Recognition of GreA by an antibody Fv

The target was transcription elongation factor GreA from Pseudomonadota, possibly a single domain of it: MGALFFGATVTVLNLDSDEEQTYRIVGDDEADFKQNLISVNSPIARGLIGKEEDDVVVIKTPGGEVEFEVIKVEYL

The starting binder was an antibody Fv: VH: QVQLVQSGAEVKKPGASVKVSCKAFGYTFYHFKNHWVRQAPGQGLEWVGWISSSGKATRYAQKFQGRVTMTRDTSISTAYMELSRLRSDDTAVYYCARIQFFGNQISVSWGQGTMVTVSS VL: DIQMTQSPSSVSASVGDRVTIACQASQYISNFLNWYQQRPGKAPQLLIYKASTLESGVPSRFSGSGSGTDFTLTINSLQPEDFATYYCQQSYGGLRTFGGGTKLEIK

Modelled complex:
């Protein structure tokens, strides 16, 4: 229910591909993209900070804009 | 296992509107996007659009822009498609579908279809 | 919108035959291509997603190949239940487009 911050585990739905993805927001020194541990300073994380469940965000990637829908925010 | 049940057949005159519902049954941890696809008698499949699980985002095929509106009520797990300014070539079966990938798995469900007949 | 051209529009074949259906996109779509089977009076059913991955429960006689703009569905050793209409469908970039369909009829 709460807003997405550093340390959150976030599940998003990629509205372009219909793929569900789960990330954990971590510091730069803990980042590991292979394990879906993304830096708080990454473009994906920057787009997600402050968002809540059901929010739709647009994130710019080298391949263009991608829409995500925030499905769930957890602090594990 | 999501089951999709659509509203019943409709007969409409040209110029009218139709609103088709699609109710989801079954337990799910996450909401799904709803796709709408139509098929005129004896013809192929035609994608109409999708509405996001929250209802906050939509995309429509270009030929339906300005005539179609998709909404949903997440509290009752129901999606809606409304098509306005109907004409005879809108006569078709309208399907709702949920299509979602979960890592290396996929969940796909189709409604039973809703026949919409547009005639003078 | 991305156009999907499917060929042939129909094919007559016998049980045991091998059938190949082609699908071409008007622009690059990577591997974001699905194949559906539809029997008369029924909703479509997913056979293949991401160009080559079989949906759970789909017999191994079905296969998909291709990437970019050119894609193929192959059915080896046709069975009576395979006589249906087949559609390709692109899922690239947030829009969806079906091909015109291929009706597979018994000879």
């Amino acid at each position: 229910m709460g807003a997405l911050f550093f340390g959150a585990t976030v599940t998003v739905l990629n509205l372009d591909s219909d793929e569900e993805q789960t990330y954990r927001i971590v510091g730069d020194d803990e980042a590991d993209f292979k394990q879906n541990l993304i830096s708080v300073n990454s473009p994906i994380a920057r787009g997600l900070i402050g968002k809540e469940e059901d929010d739709v965000v647009v994130i710019k990637t080298p391949g263009g804009e991608v829409e995500f829908e925030v499905i769930k925010v957890e602090y594990l | 296992q999501v089951q999709l049940v659509q509203s019943g057949a409709e007969v409409k005159k040209p110029g009218a509107s139709v609103k088709v519902s699609c109710k989801a049954f079954g337990y799910t941890f996450y909401h799904f996007k709803n796709h709408w696809v139509r098929q005129a008698p004896g013809q192929g499949l035609e994608w109409v659009g999708w509405i996001s699980s929250s209802g906050k985002a939509t995309r429509y095929a270009q030929k339906f822009q300005g005539r179609v509106t998709m909404t949903r009520d997440t509290s009752i797990s129901t999606a809606y498609m409304e098509l306005s300014r109907l004409r005879s070539d809108d006569t078709a079966v309208y399907y709702c579908a949920r299509i979602q990938f979960f890592g290396n798995q996929i969940s796909v469900s189709w409604g039973q279809g809703t026949m919409v007949t547009v005639s003078s | 919108d991305i156009q999907m051209t499917q060929s042939p529009s129909s094919v007559s074949a016998s049980v045991g035959d091998r059938v190949t259906i082609a699908c071409q996109a008007s622009q690059y779509i990577s591997n974001f291509l699905n194949w559906y089977q539809q029997r008369p009076g029924k909703a479509p059913q997913l056979l293949i997603y991401k160009a080559s991955t079989l949906e759970s429960g789909v017999p191994s006689r079905f296969s998909g190949s291709g990437s970019g703009t050119d894609f193929t569905l192959t059915i080896n050793s046709l069975q009576p239940e395979d006589f249906a209409t087949y559609y390709c469908q692109q899922s690239y970039g947030g829009l969806r487009t079906f091909g015109g369909g291929t009706k597979l009829e018994i000879k």

All structures and binding outcomes described here were computed rather than measured. Binder residues carry HC or LC for the heavy or light chain, numbered sequentially along each, and unprefixed residues belong to the target.

The site comprised a loop, L15 to S17, and nearby strands. Aliphatic L13, L15, V56 and I71 lay among many acids: D16, D18, E19, E20, D54, D55, E67 and E69. The binder's CDR-H2 loop faced L15 and E69, CDR-H3 paired its backbone with D18 and E20, and CDR-H1 and CDR-L3 converged on D18. The starting design served as the first running best.

The first mutant changed S to N at HC position 54 and R to Y at HC position 59, both in CDR-H2. The serine had touched D54 and hydrogen-bonded to E69, while the arginine had formed salt bridges with D16 and E67. Given these changes, the mutant was expected to fall far short of the running best in binding. It could not be placed reliably on the target, so its contacts were unknown.

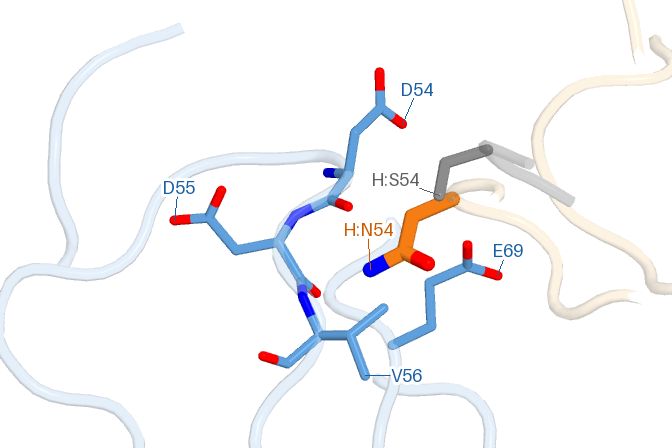
S to N at HC position 54, overlaid on the earlier pose, with the old side chain gray, the new one orange, and target D54, D55, V56 and E69 blue. Each close-up shows one of several predicted models, with close polar atoms joined by dashes; a bond that most other predictions lack is treated as absent in the text.

Next came R to S at HC position 59, the partner of D16 and E67, with I to L at HC position 99, which had grazed D18 from CDR-H3. The pair greatly weakened predicted binding. No dependable pose emerged, although losing a positive charge beside these acids was a plausible cost.

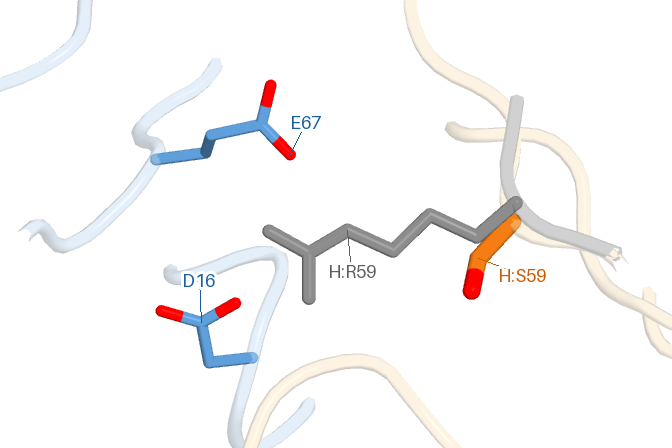
R to S at HC position 59, overlaid on the earlier pose near D16 and E67.

Another mutant combined S to Q at HC position 54 with K to Y at HC position 56. Both old residues had rested on D54, the serine also bonding to E69 and the lysine pairing with D55. The prediction read as a large loss for binding. The arrangement of the complex was uncertain, and neither change could be singled out.

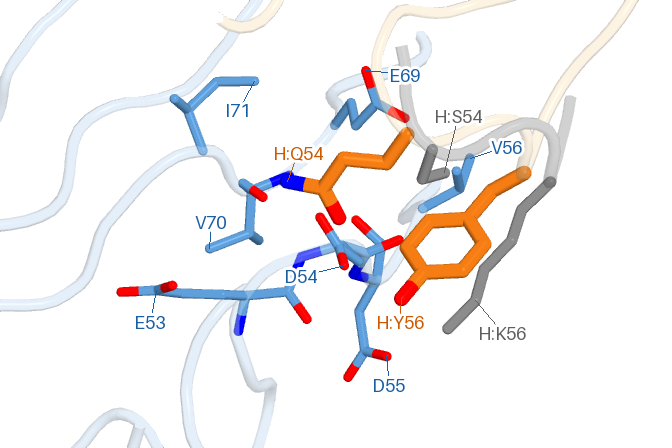
S to Q at HC position 54 and K to Y at HC position 56, overlaid on the earlier pose near D54, D55 and E69.

S to M at HC position 52 and S to G at HC position 53 replaced serines that had hydrogen-bonded to E69, the former also touching L15. With these changes, predicted affinity fell. Methionine lay against L13, L15 and E69 without the hydrogen bond, glycine made no lasting contact, and HC K56 lost D55. Added nonpolar contact apparently could not replace the polar grip on E69.

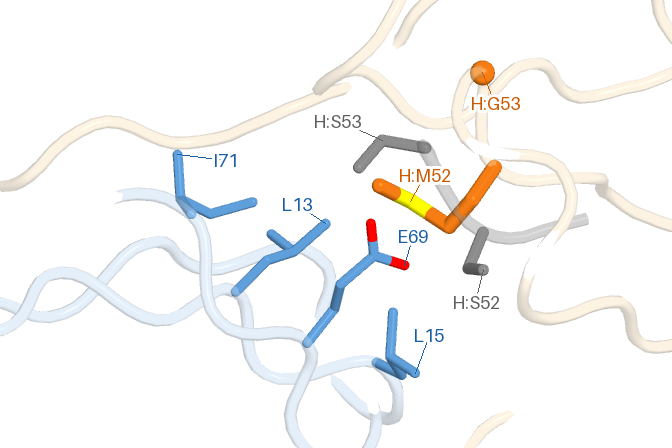
S to M at HC position 52 and S to G at HC position 53, with L13, L15, E69 and I71.

K to Y at HC position 33, in CDR-H1, came with G to A at HC position 55 and F to Y at HC position 102. The lysine had lain across L13 and L15, bonded to the L15 backbone and paired with D18; the glycine had skimmed E69, and the phenylalanine had rested on E20. Modelled binding was far worse than that of the running best. There was no trustworthy structure to explain why.

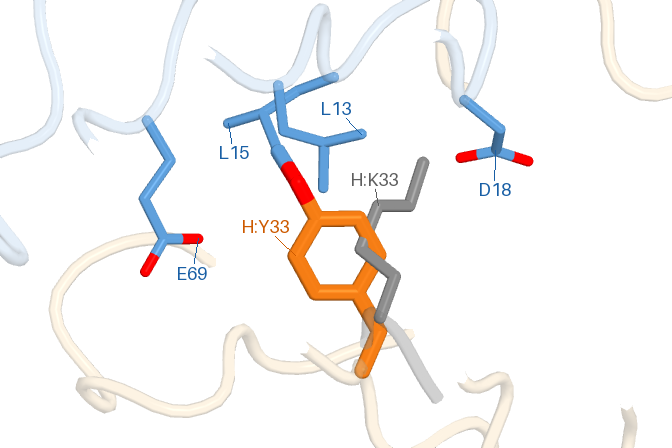
K to Y at HC position 33, with L13, L15, D18 and E69.

F to R at HC position 102, against E20, was paired with S to N at LC position 91, a CDR-L3 residue at the fringe of D16. This mutant was expected to surpass the running best, and it took that place. Arginine kept the packing on E20 and added a salt bridge, asparagine only brushed D16 and S17, and HC H31 reached I71. Charge complementarity was the likeliest benefit, though the changes were not tested separately.

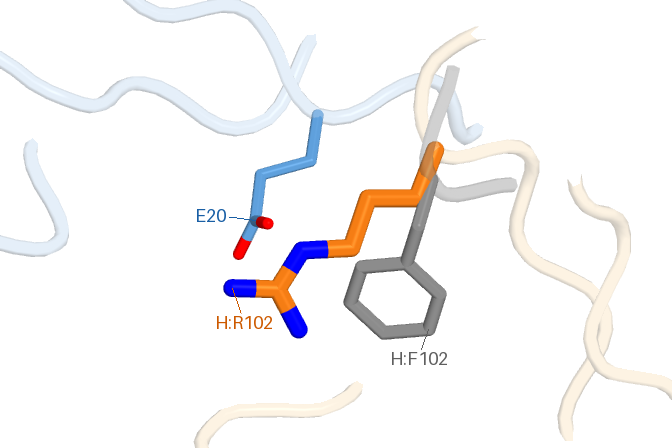
F to R at HC position 102, beside E20.

On that background, F to S at HC position 101 accompanied G to R at LC position 93. The phenylalanine had covered E19 while its backbone bonded to those of D18 and E20; the glycine had scarcely met D16. The changes weakened computed binding. Serine bonded to the D18 backbone, but the backbone pairing was gone, and arginine merely grazed D16 and E65. A larger side chain may have been needed to hold CDR-H3 in register.

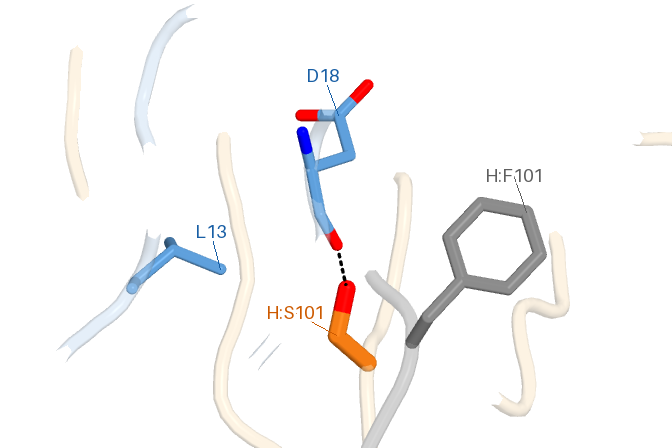
F to S at HC position 101 near L13 and D18, with the old binder overlaid on the new pose.

The next mutant changed S to P at HC position 53, whose backbone had bonded to E69, and Q to L at HC position 100, which had touched L13. The prediction amounted to a gain for binding, and this became the running best. Proline, lacking an amide hydrogen, gave up the bond but settled against L13, E69 and I71. Leucine made only glancing contacts, and LC K50 lost its salt bridge to E19. The compact ring plausibly stiffened the loop while covering nonpolar surface, though the leucine may also have contributed.

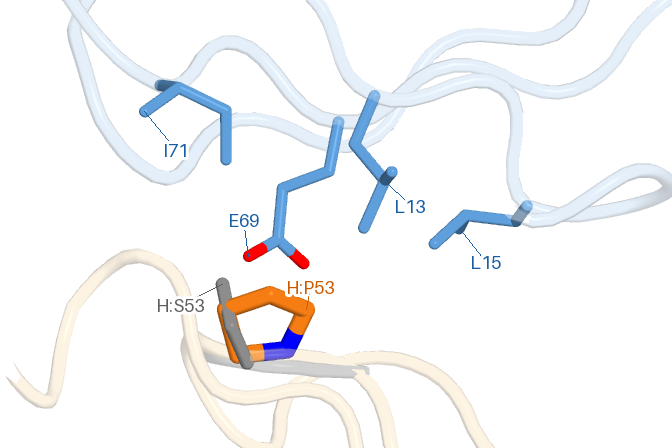
S to P at HC position 53, with L13, L15, E69 and I71.

H to K at HC position 31, which had touched I71, was combined with K to Y at HC position 33, which had engaged L13, L15 and D18. With this pair, modelled affinity dropped. The new lysine kept I71 and paired with D54. Tyrosine retained the packing and hydrogen-bonded to D18, but HC H35 lost its own bond to D18 and HC S52 left L15. The bulky ring may have crowded its neighbours.

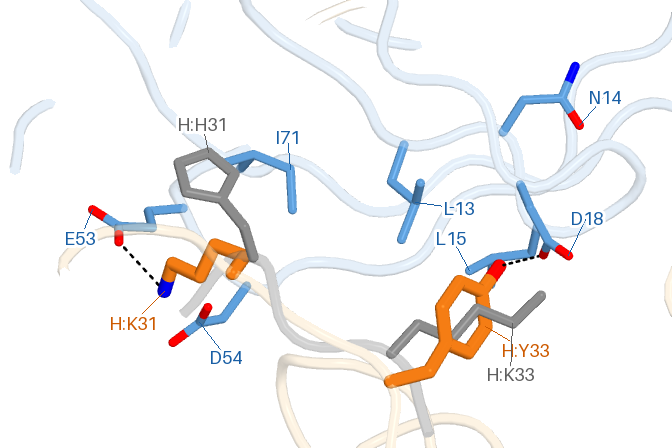
H to K at HC position 31 and K to Y at HC position 33, with L13, L15, D18, D54 and I71.

R to K at HC position 59, by then paired only with E67, came with G to N at LC position 93, on the margin of D16. Predicted binding was about on par with that of the running best, which was retained. Lysine just reached D16, and asparagine found no stable partner. The E67 salt bridge thus seemed dispensable, at least while a positive charge remained.

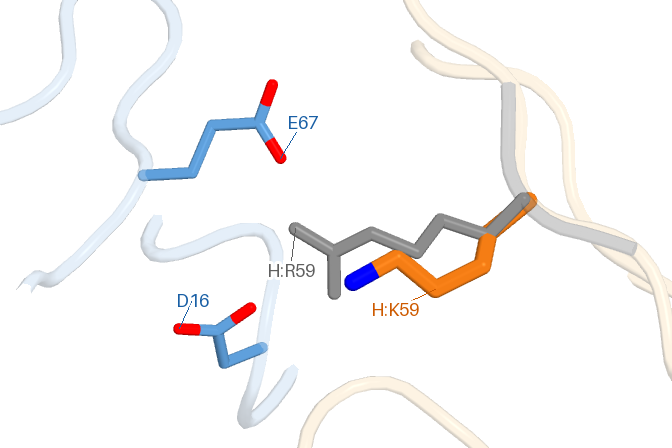
R to K at HC position 59, with D16 and E67.

S to R at HC position 52 and F to D at HC position 101 followed. The serine had contacted L15 and E69, and the phenylalanine had lain along D18 to E20. The mutant was expected to bind far less well than the running best. No credible pose was found, but general chemistry suggested crowding by the arginine and repulsion between the aspartate and the acidic strand.

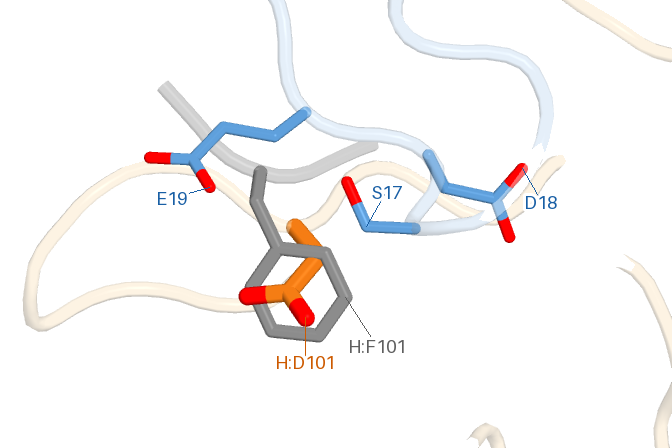
F to D at HC position 101, overlaid on the earlier pose near S17, D18 and E19.

K to I at HC position 33 was joined by F to L at HC position 101 and F to Y at LC position 32, in CDR-L1. The lysine had held L13, L15 and D18, HC F101 had covered D18 and E19, and LC F32 had lacked a steady partner. Together the changes strengthened predicted binding and were carried forward. Isoleucine kept the lysine's packing without its polar bonds, and leucine preserved the backbone pairing. Tyrosine touched S17 and hydrogen-bonded to E19, LC K50 regained E19, and LC N91 bonded to the S17 backbone. Credit could not be divided, but the lysine's charge was probably spare because HC H35 and LC R96 still satisfied D18.

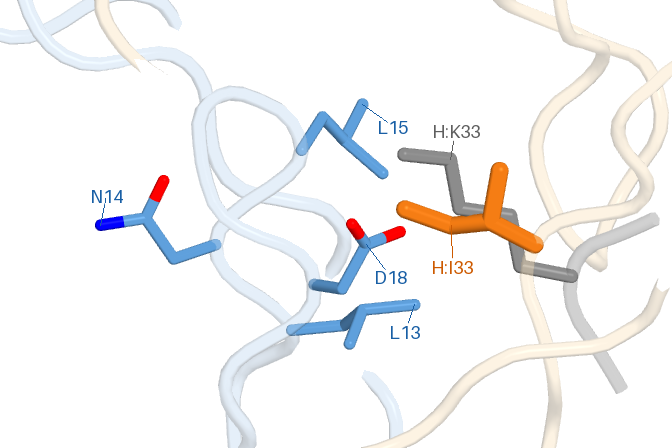
K to I at HC position 33, with L13, N14, L15 and D18.

A further mutant changed I to L at HC position 99, N to V at LC position 91 and R to G at LC position 96. The isoleucine had touched D18, the asparagine had held S17, and the arginine had paired with D18 while bonding to the L15 and D16 backbone. Computed affinity fell steeply. The binder shifted, both LC positions disengaged, and leucine hardly reached D18. Stripping hydrogen-bond donors and charge from around the target loop was the probable cause.

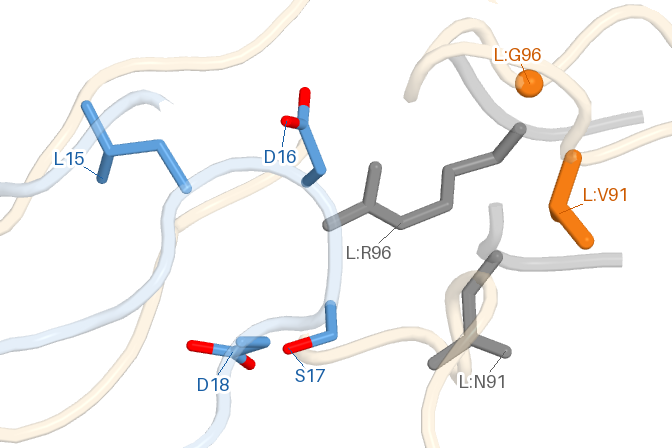
N to V at LC position 91 and R to G at LC position 96, with L15, D16, S17 and D18.

S to Y at HC position 52, P to L at HC position 53 and L to H at HC position 100 were tried together. The serine had met L15 and E69, the proline had met L13 and E69, and the leucine had been peripheral. Predicted binding was much worse than that of the running best. Tyrosine still bonded to E69 and histidine bonded to E20, but HC L53 lost touch with the target and HC S54 lost its hold on D54 and E69. Larger residues probably pried CDR-H2 away.

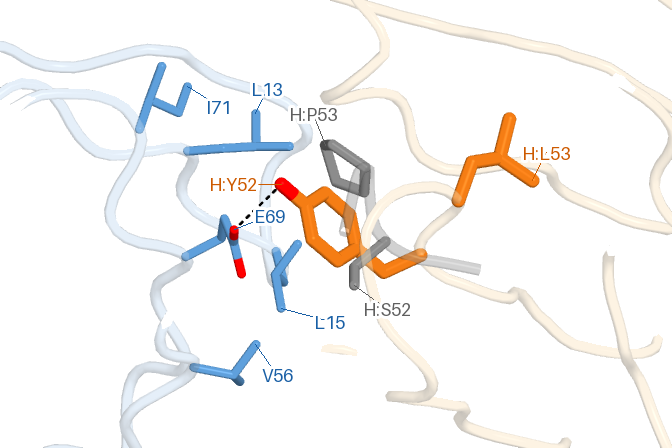
S to Y at HC position 52 and P to L at HC position 53, with L13, L15, V56, E69 and I71.

L to E at HC position 101, over E19, came with G to A at LC position 94, near D16, and R to K at LC position 96, the partner of D18 and the loop backbone. This mutant was expected to fall short of the running best. Glutamate kept the backbone pairing but set its charge beside E19, which lost its bond to LC Y32. Lysine retained only the D16 backbone bond, and alanine remained marginal. Repulsion and the loss of arginine's branched head probably both counted.

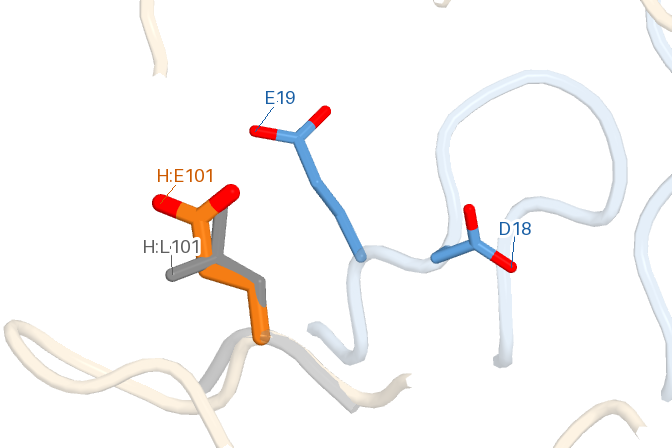
L to E at HC position 101, with D18 and E19.

S to K at HC position 54 and N to K at LC position 91 replaced residues bonded to E69 and S17, respectively. The changes sharply weakened modelled binding. LC K91 kept S17 and gained a salt bridge to D18, but HC K54 lay against D54 and E69 without bonding. HC S52 also lost its bond to E69, and HC K56 its bridge to D55. Extra positive charge seemingly could not offset a disturbed CDR-H2 network.

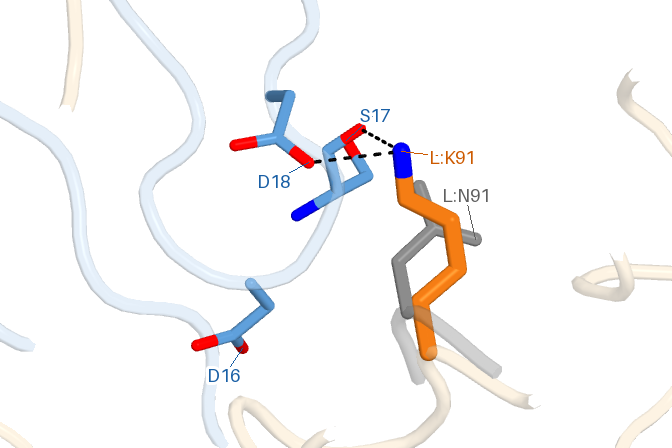
N to K at LC position 91, with D16, S17 and D18.

S to T at HC position 52, against L15 and E69, was combined with G to E at LC position 93 and G to D at LC position 94, both bordering D16. The prediction was a loss for binding. Threonine kept the E69 bond, but HC P53 lost E69 and HC K56 lost D55. Glutamate stayed peripheral, while aspartate bonded to D16 through its backbone and brought its charge near D16 and E67. Repulsion, perhaps with crowding by the threonine, was the likely cost.

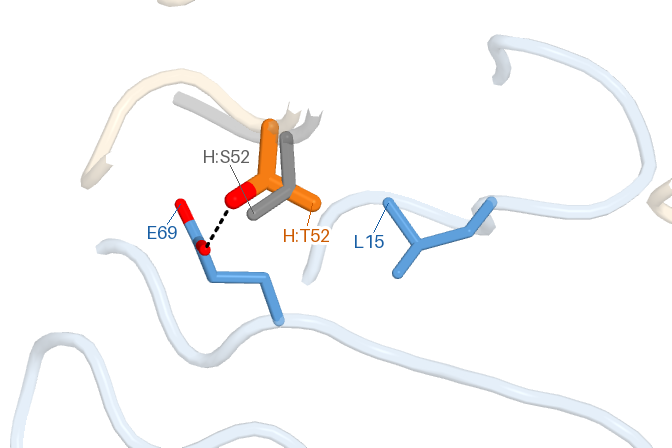
S to T at HC position 52, with L15 and E69.

The best design overall, predicted to bind far better than the start, had acquired HC I33, HC P53, HC L100, HC L101, HC R102, LC Y32 and LC N91: VH: QVQLVQSGAEVKKPGASVKVSCKAFGYTFYHFINHWVRQAPGQGLEWVGWISPSGKATRYAQKFQGRVTMTRDTSISTAYMELSRLRSDDTAVYYCARILLRGNQISVSWGQGTMVTVSS VL: DIQMTQSPSSVSASVGDRVTIACQASQYISNYLNWYQQRPGKAPQLLIYKASTLESGVPSRFSGSGSGTDFTLTINSLQPEDFATYYCQQNYGGLRTFGGGTKLEIK

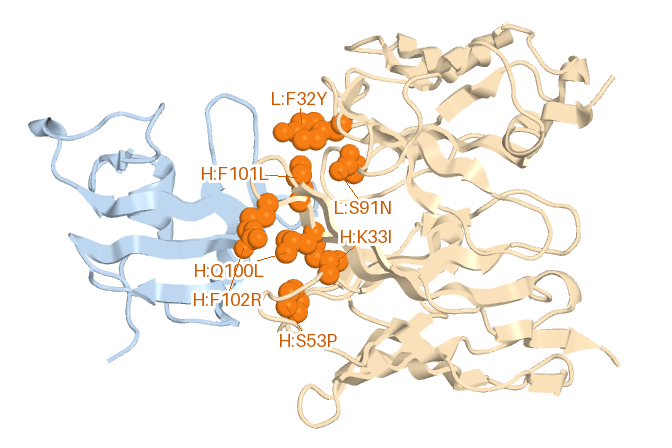
The whole final complex, with the target pale blue, the binder pale orange and the changed side chains as orange spheres.

The predictions favored compact nonpolar packing surrounded by well-placed partners for the target's acids, although every change was tested alongside others. L13 and L15 were served by HC I33, HC W50 and HC P53, and E69 by small hydrogen-bonding serines at HC positions 52 and 54. D18 was held by HC H35 and LC R96, while a sizeable nonpolar residue at HC position 101 suited the backbone pairing with D18 and E20. LC Y32 and LC N91 supplied hydrogen bonds to E19 and S17, and basic residues at HC positions 56, 59 and 102 and LC position 50 matched the surrounding acids.

The predictions disfavored enlarging either of those serines, glycine or leucine at HC position 53, tyrosine at HC position 33, and replacing LC R96. They also ran against serine at HC position 101 and acids there or in CDR-L3. Even on so acidic a target, added positive charge appeared useful only where it left the existing hydrogen bonds intact.